# A nanobody against a bacterial DUF721 domain-containing protein

The surface this nanobody covers is mostly one face of a helix, where a phenylalanine and a leucine lie between polar residues at one end and charged residues at the other. The end of a neighbouring helix runs alongside. The target is a bacterial DUF721 domain-containing protein, possibly just one domain of it.

Target sequence: MKSKRKKTKGFDSLSDILPNVINTFRHSPDEKLLQVFEIWNQAVGESVSQNAQPSAFKGRLLLVEVNSSVWMHQLQFLKEDIIRKINETMEEEVVEDIKFKIGTP

Starting nanobody (VHH): QVQLVESGGGSVQPGGSLRLSCVVSGYISSVIKTGWFRQVPGKGLEWVSGIRPSDGATYYADSVKGRFTISQDNAKNTVYLQMNSLKPEDTAMYYCAAAALLPYTGGLVIYWGKGTQVTVSS

Predicted starting complex, target first:
Amino acid sequence: MKSKRKKTKGFDSLSDILPNVINTFRHSPDEKLLQVFEIWNQAVGESVSQNAQPSAFKGRLLLVEVNSSVWMHQLQFLKEDIIRKINETMEEEVVEDIKFKIGTP
Amino acid sequence: QVQLVESGGGSVQPGGSLRLSCVVSGYISSVIKTGWFRQVPGKGLEWVSGIRPSDGATYYADSVKGRFTISQDNAKNTVYLQMNSLKPEDTAMYYCAAAALLPYTGGLVIYWGKGTQVTVSS
């Protein structure tokens, strides 16, 4: 007789809890941030992506960490065009504005 | 390729005005934004202003809002920076810049002019 090993109550309970929690946050900023991160290199190009990375959403404000003030000023010049490129690629208005800050990307 | 030639720099007293010009040539259909940067001696490059050719939208750094005006004449492929109420801290090499889309990748690249000097001193 083959007995199926019953999964532990803890594991089954954890699986039930985790899916419900994940579904509660299905449209969270973290999902949109992951999607933006996946297209970032294509949207801004290799040179920019080596020196600037998206780090968070605060509502529809995208936070981008930049490794120098020189790059921050170049990205300020491009800000509105980066927003357009991201939203076109996402086919959704996910970003309304970008705030650049100096940090480790 | 995109080429940029600046002119109109010079020396002026505080409170004075200058008008910079930038003629854009080459593959200008790829240009999505044109603007100005400046480099103060001993400091890094600072963004000053930008203009979108397609709709004329204008953008300014906080340090120049209300004093500088960017404009364009698309028939001449020329961008202007009217600088009023000039201060000694506006002394810098001013560079015209153009952001362009690469035809194969769609990535953004910035082309630079050689710069024009602006000096504001008593």
């Amino acid at each position: 007789m083959k007995s199926k090993r019953k999964k532990t109550k803890g594991f089954d309970s954890l699986s039930d809890i985790l899916p419900n929690v994940i579904n509660t946050f299905r449209h969270s900023p973290d999902e949109k941030l992951l999607q933006v991160f996946e297209i970032w290199n294509q949207a801004v190009g290799e040179s920019v992506s080596q020196n600037a990375q998206p780090s968070a959403f605060k509502g529809r404000l995208l936070l981008v960490e930049v490794n120098s003030s020189v790059w921050m000023h170049q990205l300020q010049f491009l800000k509105e065009d980066i927003i357009r490129k991201i939203n076109e690629t996402m086919e959704e208005e996910v970003v309304e504005d970008i705030k650049f800050k100096i940090g480790t990307p | 390729q995109v080429q940029l030639v600046e002119s109109g720099g010079g020396s002026v007293q505080p409170g004075g005005s200058l008008r910079l010009s930038c003629v854009v040539s080459g593959y200008i259909s790829s240009v999505i934004k044109t603007g100005w940067f400046r480099q103060v001696p001993g400091k890094g490059l600072e963004w000053v202003s930008g203009i979108r050719p397609s709709d004329g939208a204008t953008y300014y750094a906080d340090s120049v809002k209300g004093r500088f005006t960017i404009s364009q004449d698309n028939a001449k492929n020329t961008v202007y920076l009217q600088m009023n109420s000039l201060k000694p801290e506006d002394t810098a090499m001013y560079y015209c810049a153009a952001a362009a889309l690469l035809p194969y990748t769609g990535g953004l690249v910035i082309y630079w002019g050689k710069g024009t000097q602006v000096t504001v001193s008593s």

Numbering is sequential along each chain and follows no antibody scheme. All structures and effects on binding come from computation, and none is measured.

At the start, the binder's framework covers target H73 and Q74, and framework and loop residues together surround target F77. CDR1 and CDR2 face the target's E80, D81 and R84, while CDR3 reaches its L78 and K85. Each mutant is built on the best design so far, called the parent, and compared with it.

## K33T and L108H

Binder K33, in CDR1, lies against target F77, hydrogen-bonds to its backbone and forms salt bridges with E80 and D81. Binder L108, in CDR3, rests on target L78. As a result of K33T and L108H, much of the predicted affinity is lost.

The mutant has no reliably modelled binding position. Threonine lacks lysine's reach and charge, and histidine is more polar than leucine, so either could be responsible. The starting design remains the parent.

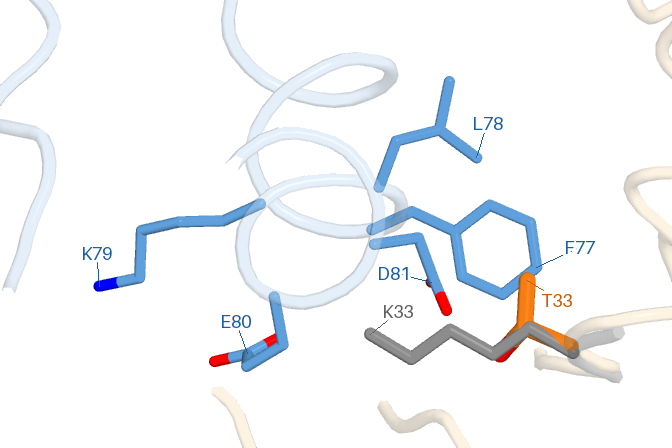
K33T laid onto the parent's pose near target F77, E80 and D81, with the old side chain gray, the new one orange and target residues blue. Dashes in these pictures mark polar contacts in a single prediction; the text goes by what most predictions agree on, which may be fewer bonds.

## G106Q

Binder G106, in CDR3, hydrogen-bonds through its backbone to target K85. With the parent as the baseline, G106Q leaves predicted affinity about level.

The glutamine also hydrogen-bonds to K85. Trading one polar contact for another probably gains little, and the change is not kept.

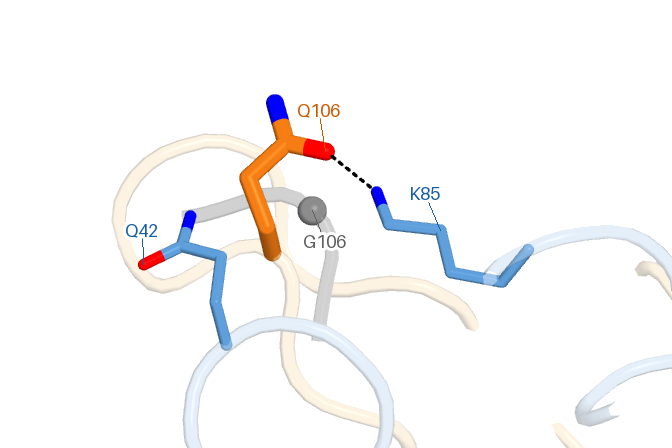
G106Q with target Q42 and K85.

## G35S and Y59R

Binder G35, in CDR1, only grazes target F77, while Y59, in CDR2, leans on target E80. Together, G35S and Y59R are predicted to be strongly unfavorable for binding.

No dependable complex emerges, and the pair is dropped. Arginine beside a glutamate looks attractive, but it gives up a flat ring, and serine adds atoms near F77. Their effects cannot be separated.

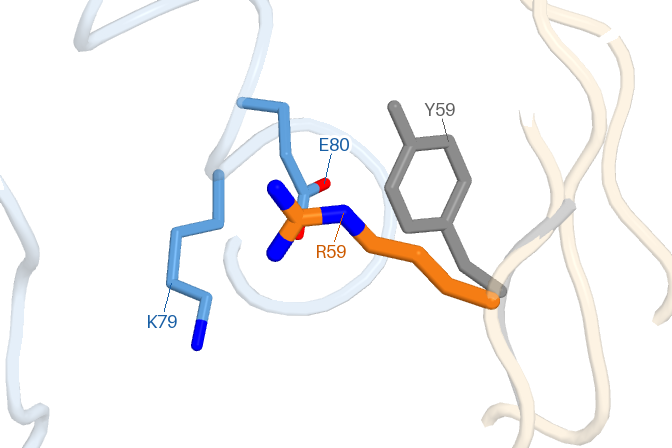
Y59R laid onto the parent's pose near target K79 and E80.

## G35Y

Here the glycine that grazes target F77 is replaced on its own, by tyrosine. With G35Y in place, the binder is expected to bind far worse.

Its placement on the target becomes uncertain. Glycine probably leaves the space that F77 occupies, so a light contact need not mean room to spare. G35 stays.

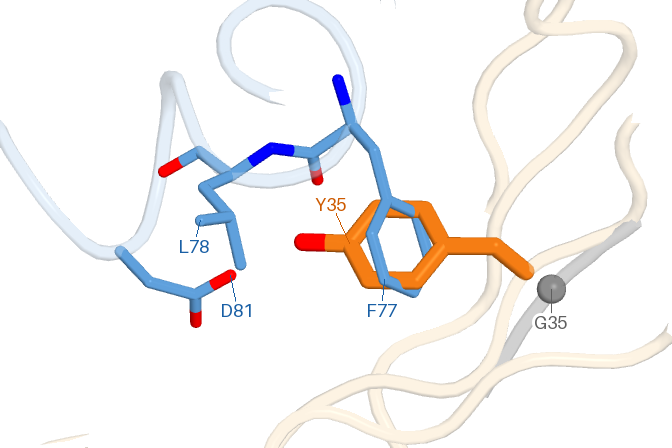
G35Y laid onto the parent's pose near target F77, L78 and D81.

## G50L and L108E

Binder G50, in CDR2, also brushes target F77, and L108 contacts target L78. For the G50L and L108E mutant, predicted binding deteriorates sharply.

There is no trustworthy arrangement to inspect. Leucine may crowd F77, or glutamate may bring an unwelcome charge to a hydrophobic spot near the acidic D81 of the target. Neither change is kept.

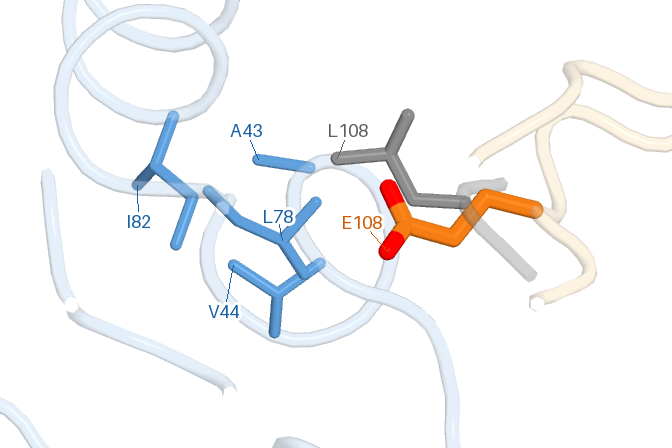
L108E laid onto the parent's pose near target V44, L78 and I82.

## R52Y

Binder R52, in CDR2, lies against target R84, which puts two positive charges close together. As a result of R52Y, predicted affinity falls steeply.

The mutant finds no convincing fit, although the apparent repulsion is gone. Arginines can stack against each other, and the nearby target E80 and D81 may make a positive charge welcome here. R52 stays.

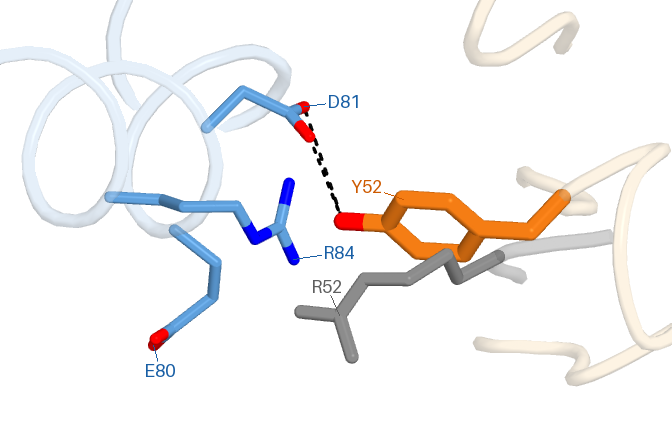
R52Y with target E80, D81 and R84.

## D55A and A97Y

Binder D55, in CDR2, forms a salt bridge with target R84, and A97, in CDR3, sits against target F77. Relative to the parent, D55A with A97Y greatly lowers predicted affinity.

The modelled complex is unreliable, and both changes are discarded. Alanine cannot make the salt bridge, and tyrosine may be too large beside F77. Either could explain the loss.

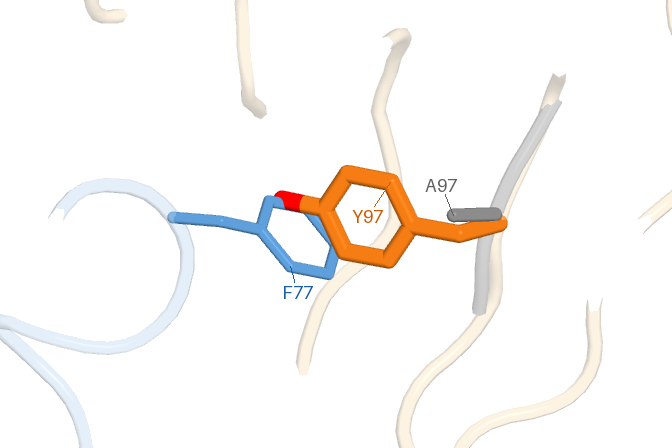
A97Y laid onto the parent's pose near target F77.

## S54N

Binder S54, in CDR2, makes only glancing contact with target R84. S54N is predicted to be roughly neutral for binding.

The asparagine has no persistent contact with the target. This position probably lies at the rim, where one small polar residue serves about as well as another. The parent is unchanged.

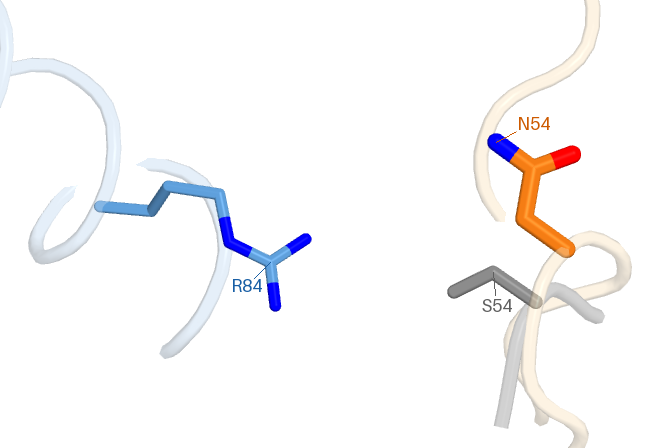
S54N with target R84.

## R52Q and D55L

Both binder residues meet target R84, R52 by lying against it and D55 through a salt bridge. With R52Q and D55L in place, the binder is expected to bind much more weakly.

No binding position is well supported. The pair strips two charges from a loop facing a highly charged patch, which plausibly matters, though the share of each is unknown. Neither is carried forward.

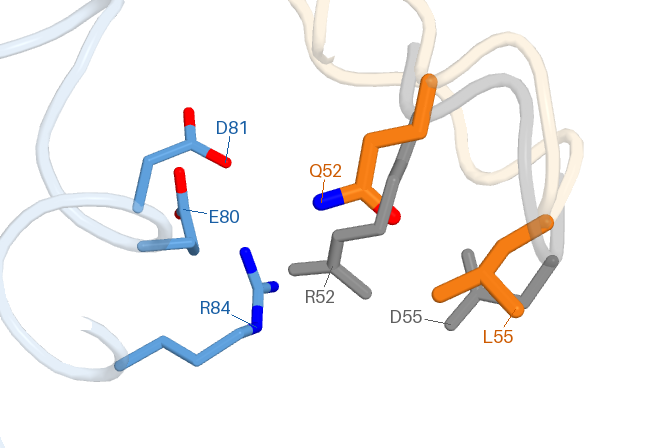
R52Q and D55L with target E80, D81 and R84.

## K33Y

This single change replaces the binder lysine that contacts target F77 and bridges to E80 and D81. For the K33Y mutant, binding is predicted to deteriorate severely.

The chains no longer settle into a clear complex. Tyrosine offers a ring to F77 but no charge to the acidic pair, and its bulk may also interfere. K33 stays.

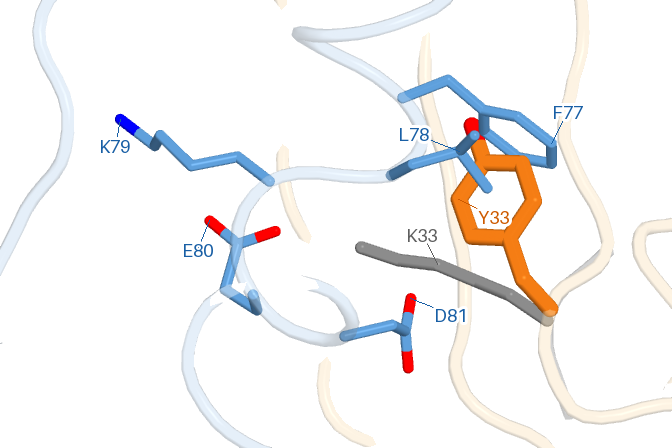
K33Y laid onto the parent's pose near target F77, E80 and D81.

## I28T and I32P

In CDR1, binder I28 has no lasting target contact, while I32 rests against target D81. As a result of I28T and I32P, a large part of the computed affinity is lost.

The mutant's position on the target is doubtful, and it is set aside. Proline restricts the backbone and could displace the adjacent binder K33, but an indirect effect of I28T on the loop is also possible.

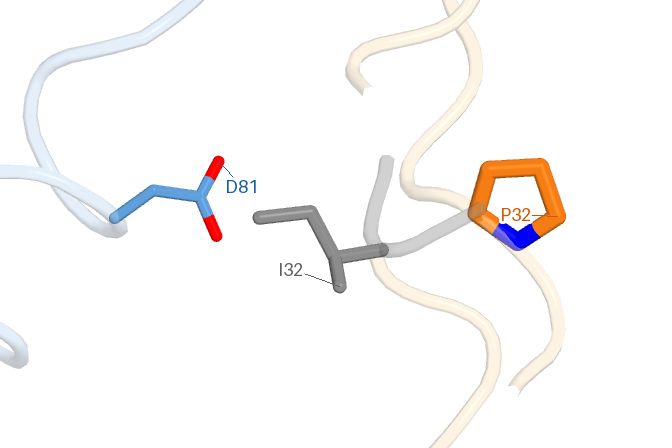
I32P with target D81.

## R52L

The binder arginine that lies along target R84 now becomes leucine. Taking the parent as the baseline, R52L lowers predicted affinity by a wide margin.

Again no credible complex forms. Tyrosine, leucine and, in a pair, glutamine all remove the charge and all fare badly. This suggests that arginine's charge and reach outweigh any repulsion from R84, and it is retained.

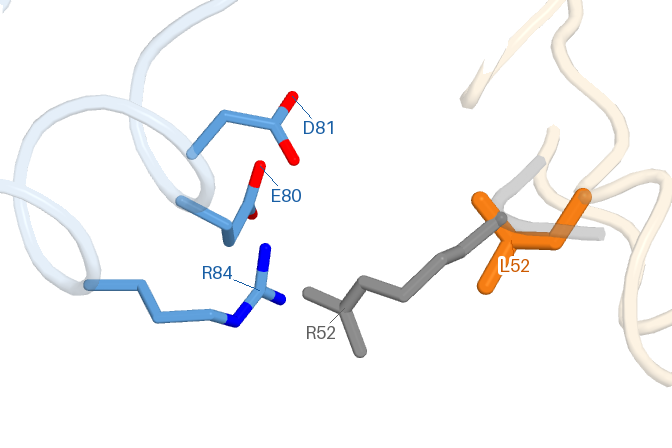
R52L with target E80, D81 and R84.

## K33Q

Glutamine, a flexible hydrogen-bond donor, replaces the binder lysine that meets target F77, E80 and D81. K33Q is predicted to be highly unfavorable for binding.

The binder cannot be placed with any assurance. Bulk is an unlikely explanation this time. Threonine, tyrosine and glutamine all lack the positive charge, so the salt bridges are probably what matters, and K33 stays.

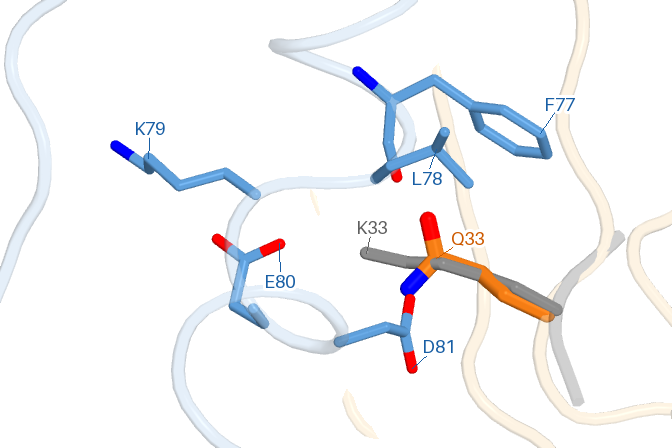
K33Q laid onto the parent's pose near target F77, E80 and D81.

## G107H and I110V

In CDR3, binder G107 has no regular target contact, whereas I110 fits against target Q74, F77 and L78. With G107H and I110V in place, the binder is expected to bind far less well.

The prediction offers no firm arrangement, and the pair is dropped. Histidine could disturb a turn that needs glycine's flexibility, or the shorter valine could loosen the hydrophobic contact.

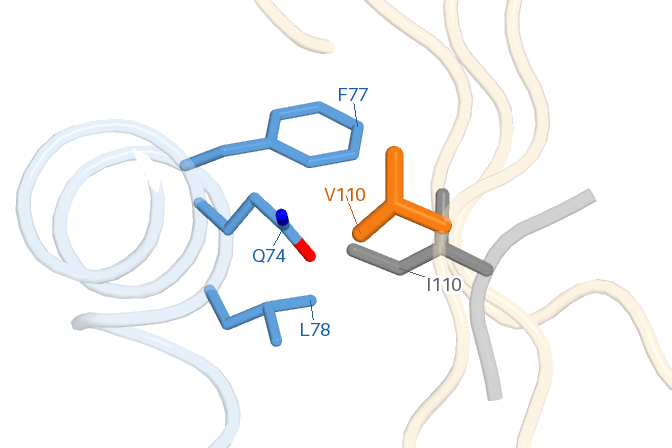
I110V with target Q74, F77 and L78.

## L108F and I110V

Binder L108 touches target L78, and I110 touches target Q74, F77 and L78. For the L108F and I110V mutant, predicted binding improves.

F108 spreads across target V44, L78, D81 and I82, and its backbone hydrogen-bonds to that of V44. V110 only skims its former partners. The larger ring probably fills a hydrophobic groove between the two helices, although neither change is tested alone. Valine is evidently acceptable in this setting, which casts suspicion on G107H in the previous mutant without proving it responsible. This design becomes the parent.

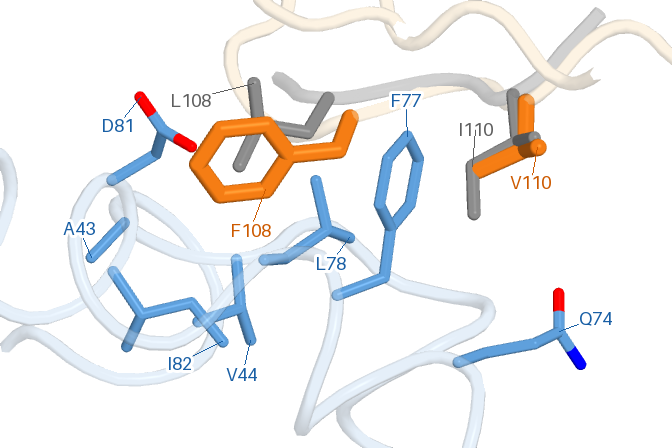
L108F and I110V with target V44, Q74, F77, L78, D81 and I82.

## Y59F and G107D

Binder Y59 leans on target E80. In the new parent, G107 lightly touches the target from Q42 to G45 and at K85. As a result of Y59F and G107D, predicted affinity is reduced.

F59 keeps the contact with E80. D107 lies against target G45 and hydrogen-bonds to the backbone of target E46 and S47. These added contacts do not explain the decline. Aspartate may strain the loop or sit poorly near the target's acidic E46, or the lost tyrosine hydroxyl may matter. Neither change is kept.

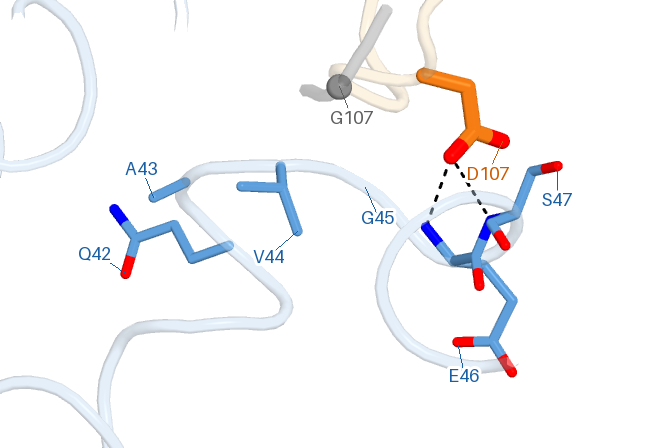
G107D with target G45, E46 and S47.

## A99G

Binder A99, in CDR3, presses its methyl group against target F77. Against the parent as baseline, A99G raises predicted affinity.

G99 merely brushes target F77 and L78, while binder F108 gains a contact with target K85. Removing the methyl group may let CDR3 settle more closely, so a smaller side chain could help by improving the fit elsewhere. A99G joins L108F and I110V in the parent.

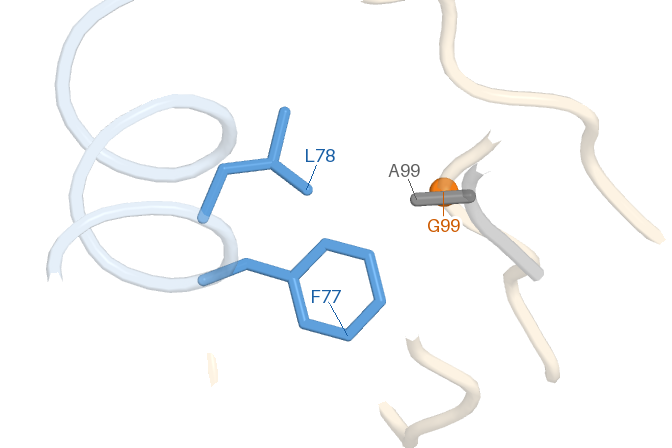
A99G with target F77 and L78.

## F108Y

Binder F108 now contacts target V44, L78, D81, I82 and K85, and shares a backbone hydrogen bond with V44. Adding a hydroxyl through F108Y is predicted to be very unfavorable for binding.

The mutant loses its well-defined place on the target. The groove probably has no room or bonding partner for the hydroxyl. A preference for nonpolar side chains would also fit the earlier pairs containing histidine or glutamate here. F108 stays.

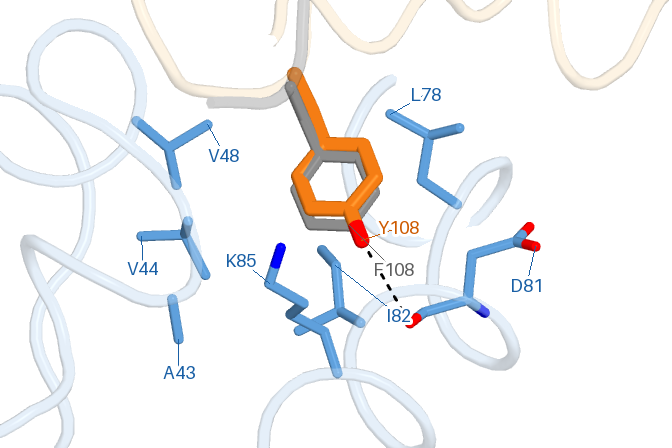
F108Y with target V44, V48, L78, D81, I82 and K85.

## The resulting design

The best design carries A99G, L108F and I110V. It is predicted to bind far better than the starting nanobody, with a confidently modelled interface.

Final sequence: QVQLVESGGGSVQPGGSLRLSCVVSGYISSVIKTGWFRQVPGKGLEWVSGIRPSDGATYYADSVKGRFTISQDNAKNTVYLQMNSLKPEDTAMYYCAAGALLPYTGGFVVYWGKGTQVTVSS

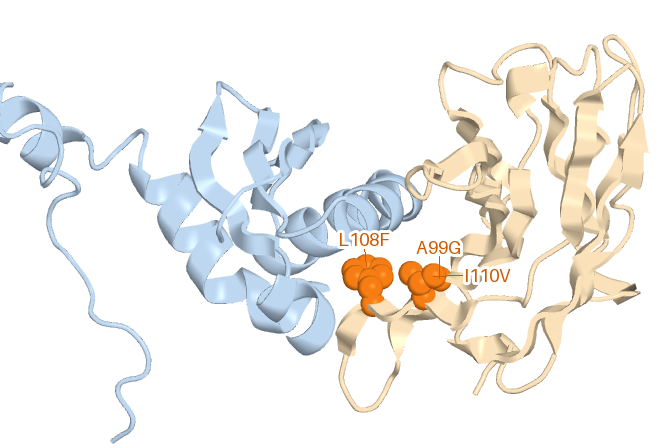
The whole final complex, with the target pale blue, the binder pale orange and the side chains that differ from the start as orange spheres.

## What this target wants from a binder

The predictions favor a close-fitting pocket around target F77. Binder F37, W47, A97 and V110 line it, and with W112 and the framework around E46 they extend the interface over target H73 and Q74. Small residues suit its edges: glycine is preferred to tyrosine at binder position 35 and to alanine at 99. Bulk at 50 or 97 is also suspect, though tested only in pairs.

Opposite target E80 and D81, the predictions favor long, positive side chains at binder positions 33 and 52. K33 bridges to both acids, and in the final model R52 bridges to D81 despite lying beside target R84. Binder I32 and Y59 flank these contacts. D55 no longer shows its starting salt bridge, so its importance is less certain.

In the groove formed by target V44, L78 and I82, the favored residue is phenylalanine at binder position 108, alongside valine at 110 and with glycine left at 107. Binder positions 54 and 106 tolerate the polar changes tried, with no predicted gain. The things to avoid are neutral replacements for K33 or R52, large side chains crowding target F77, and polar groups on the side chain at 108.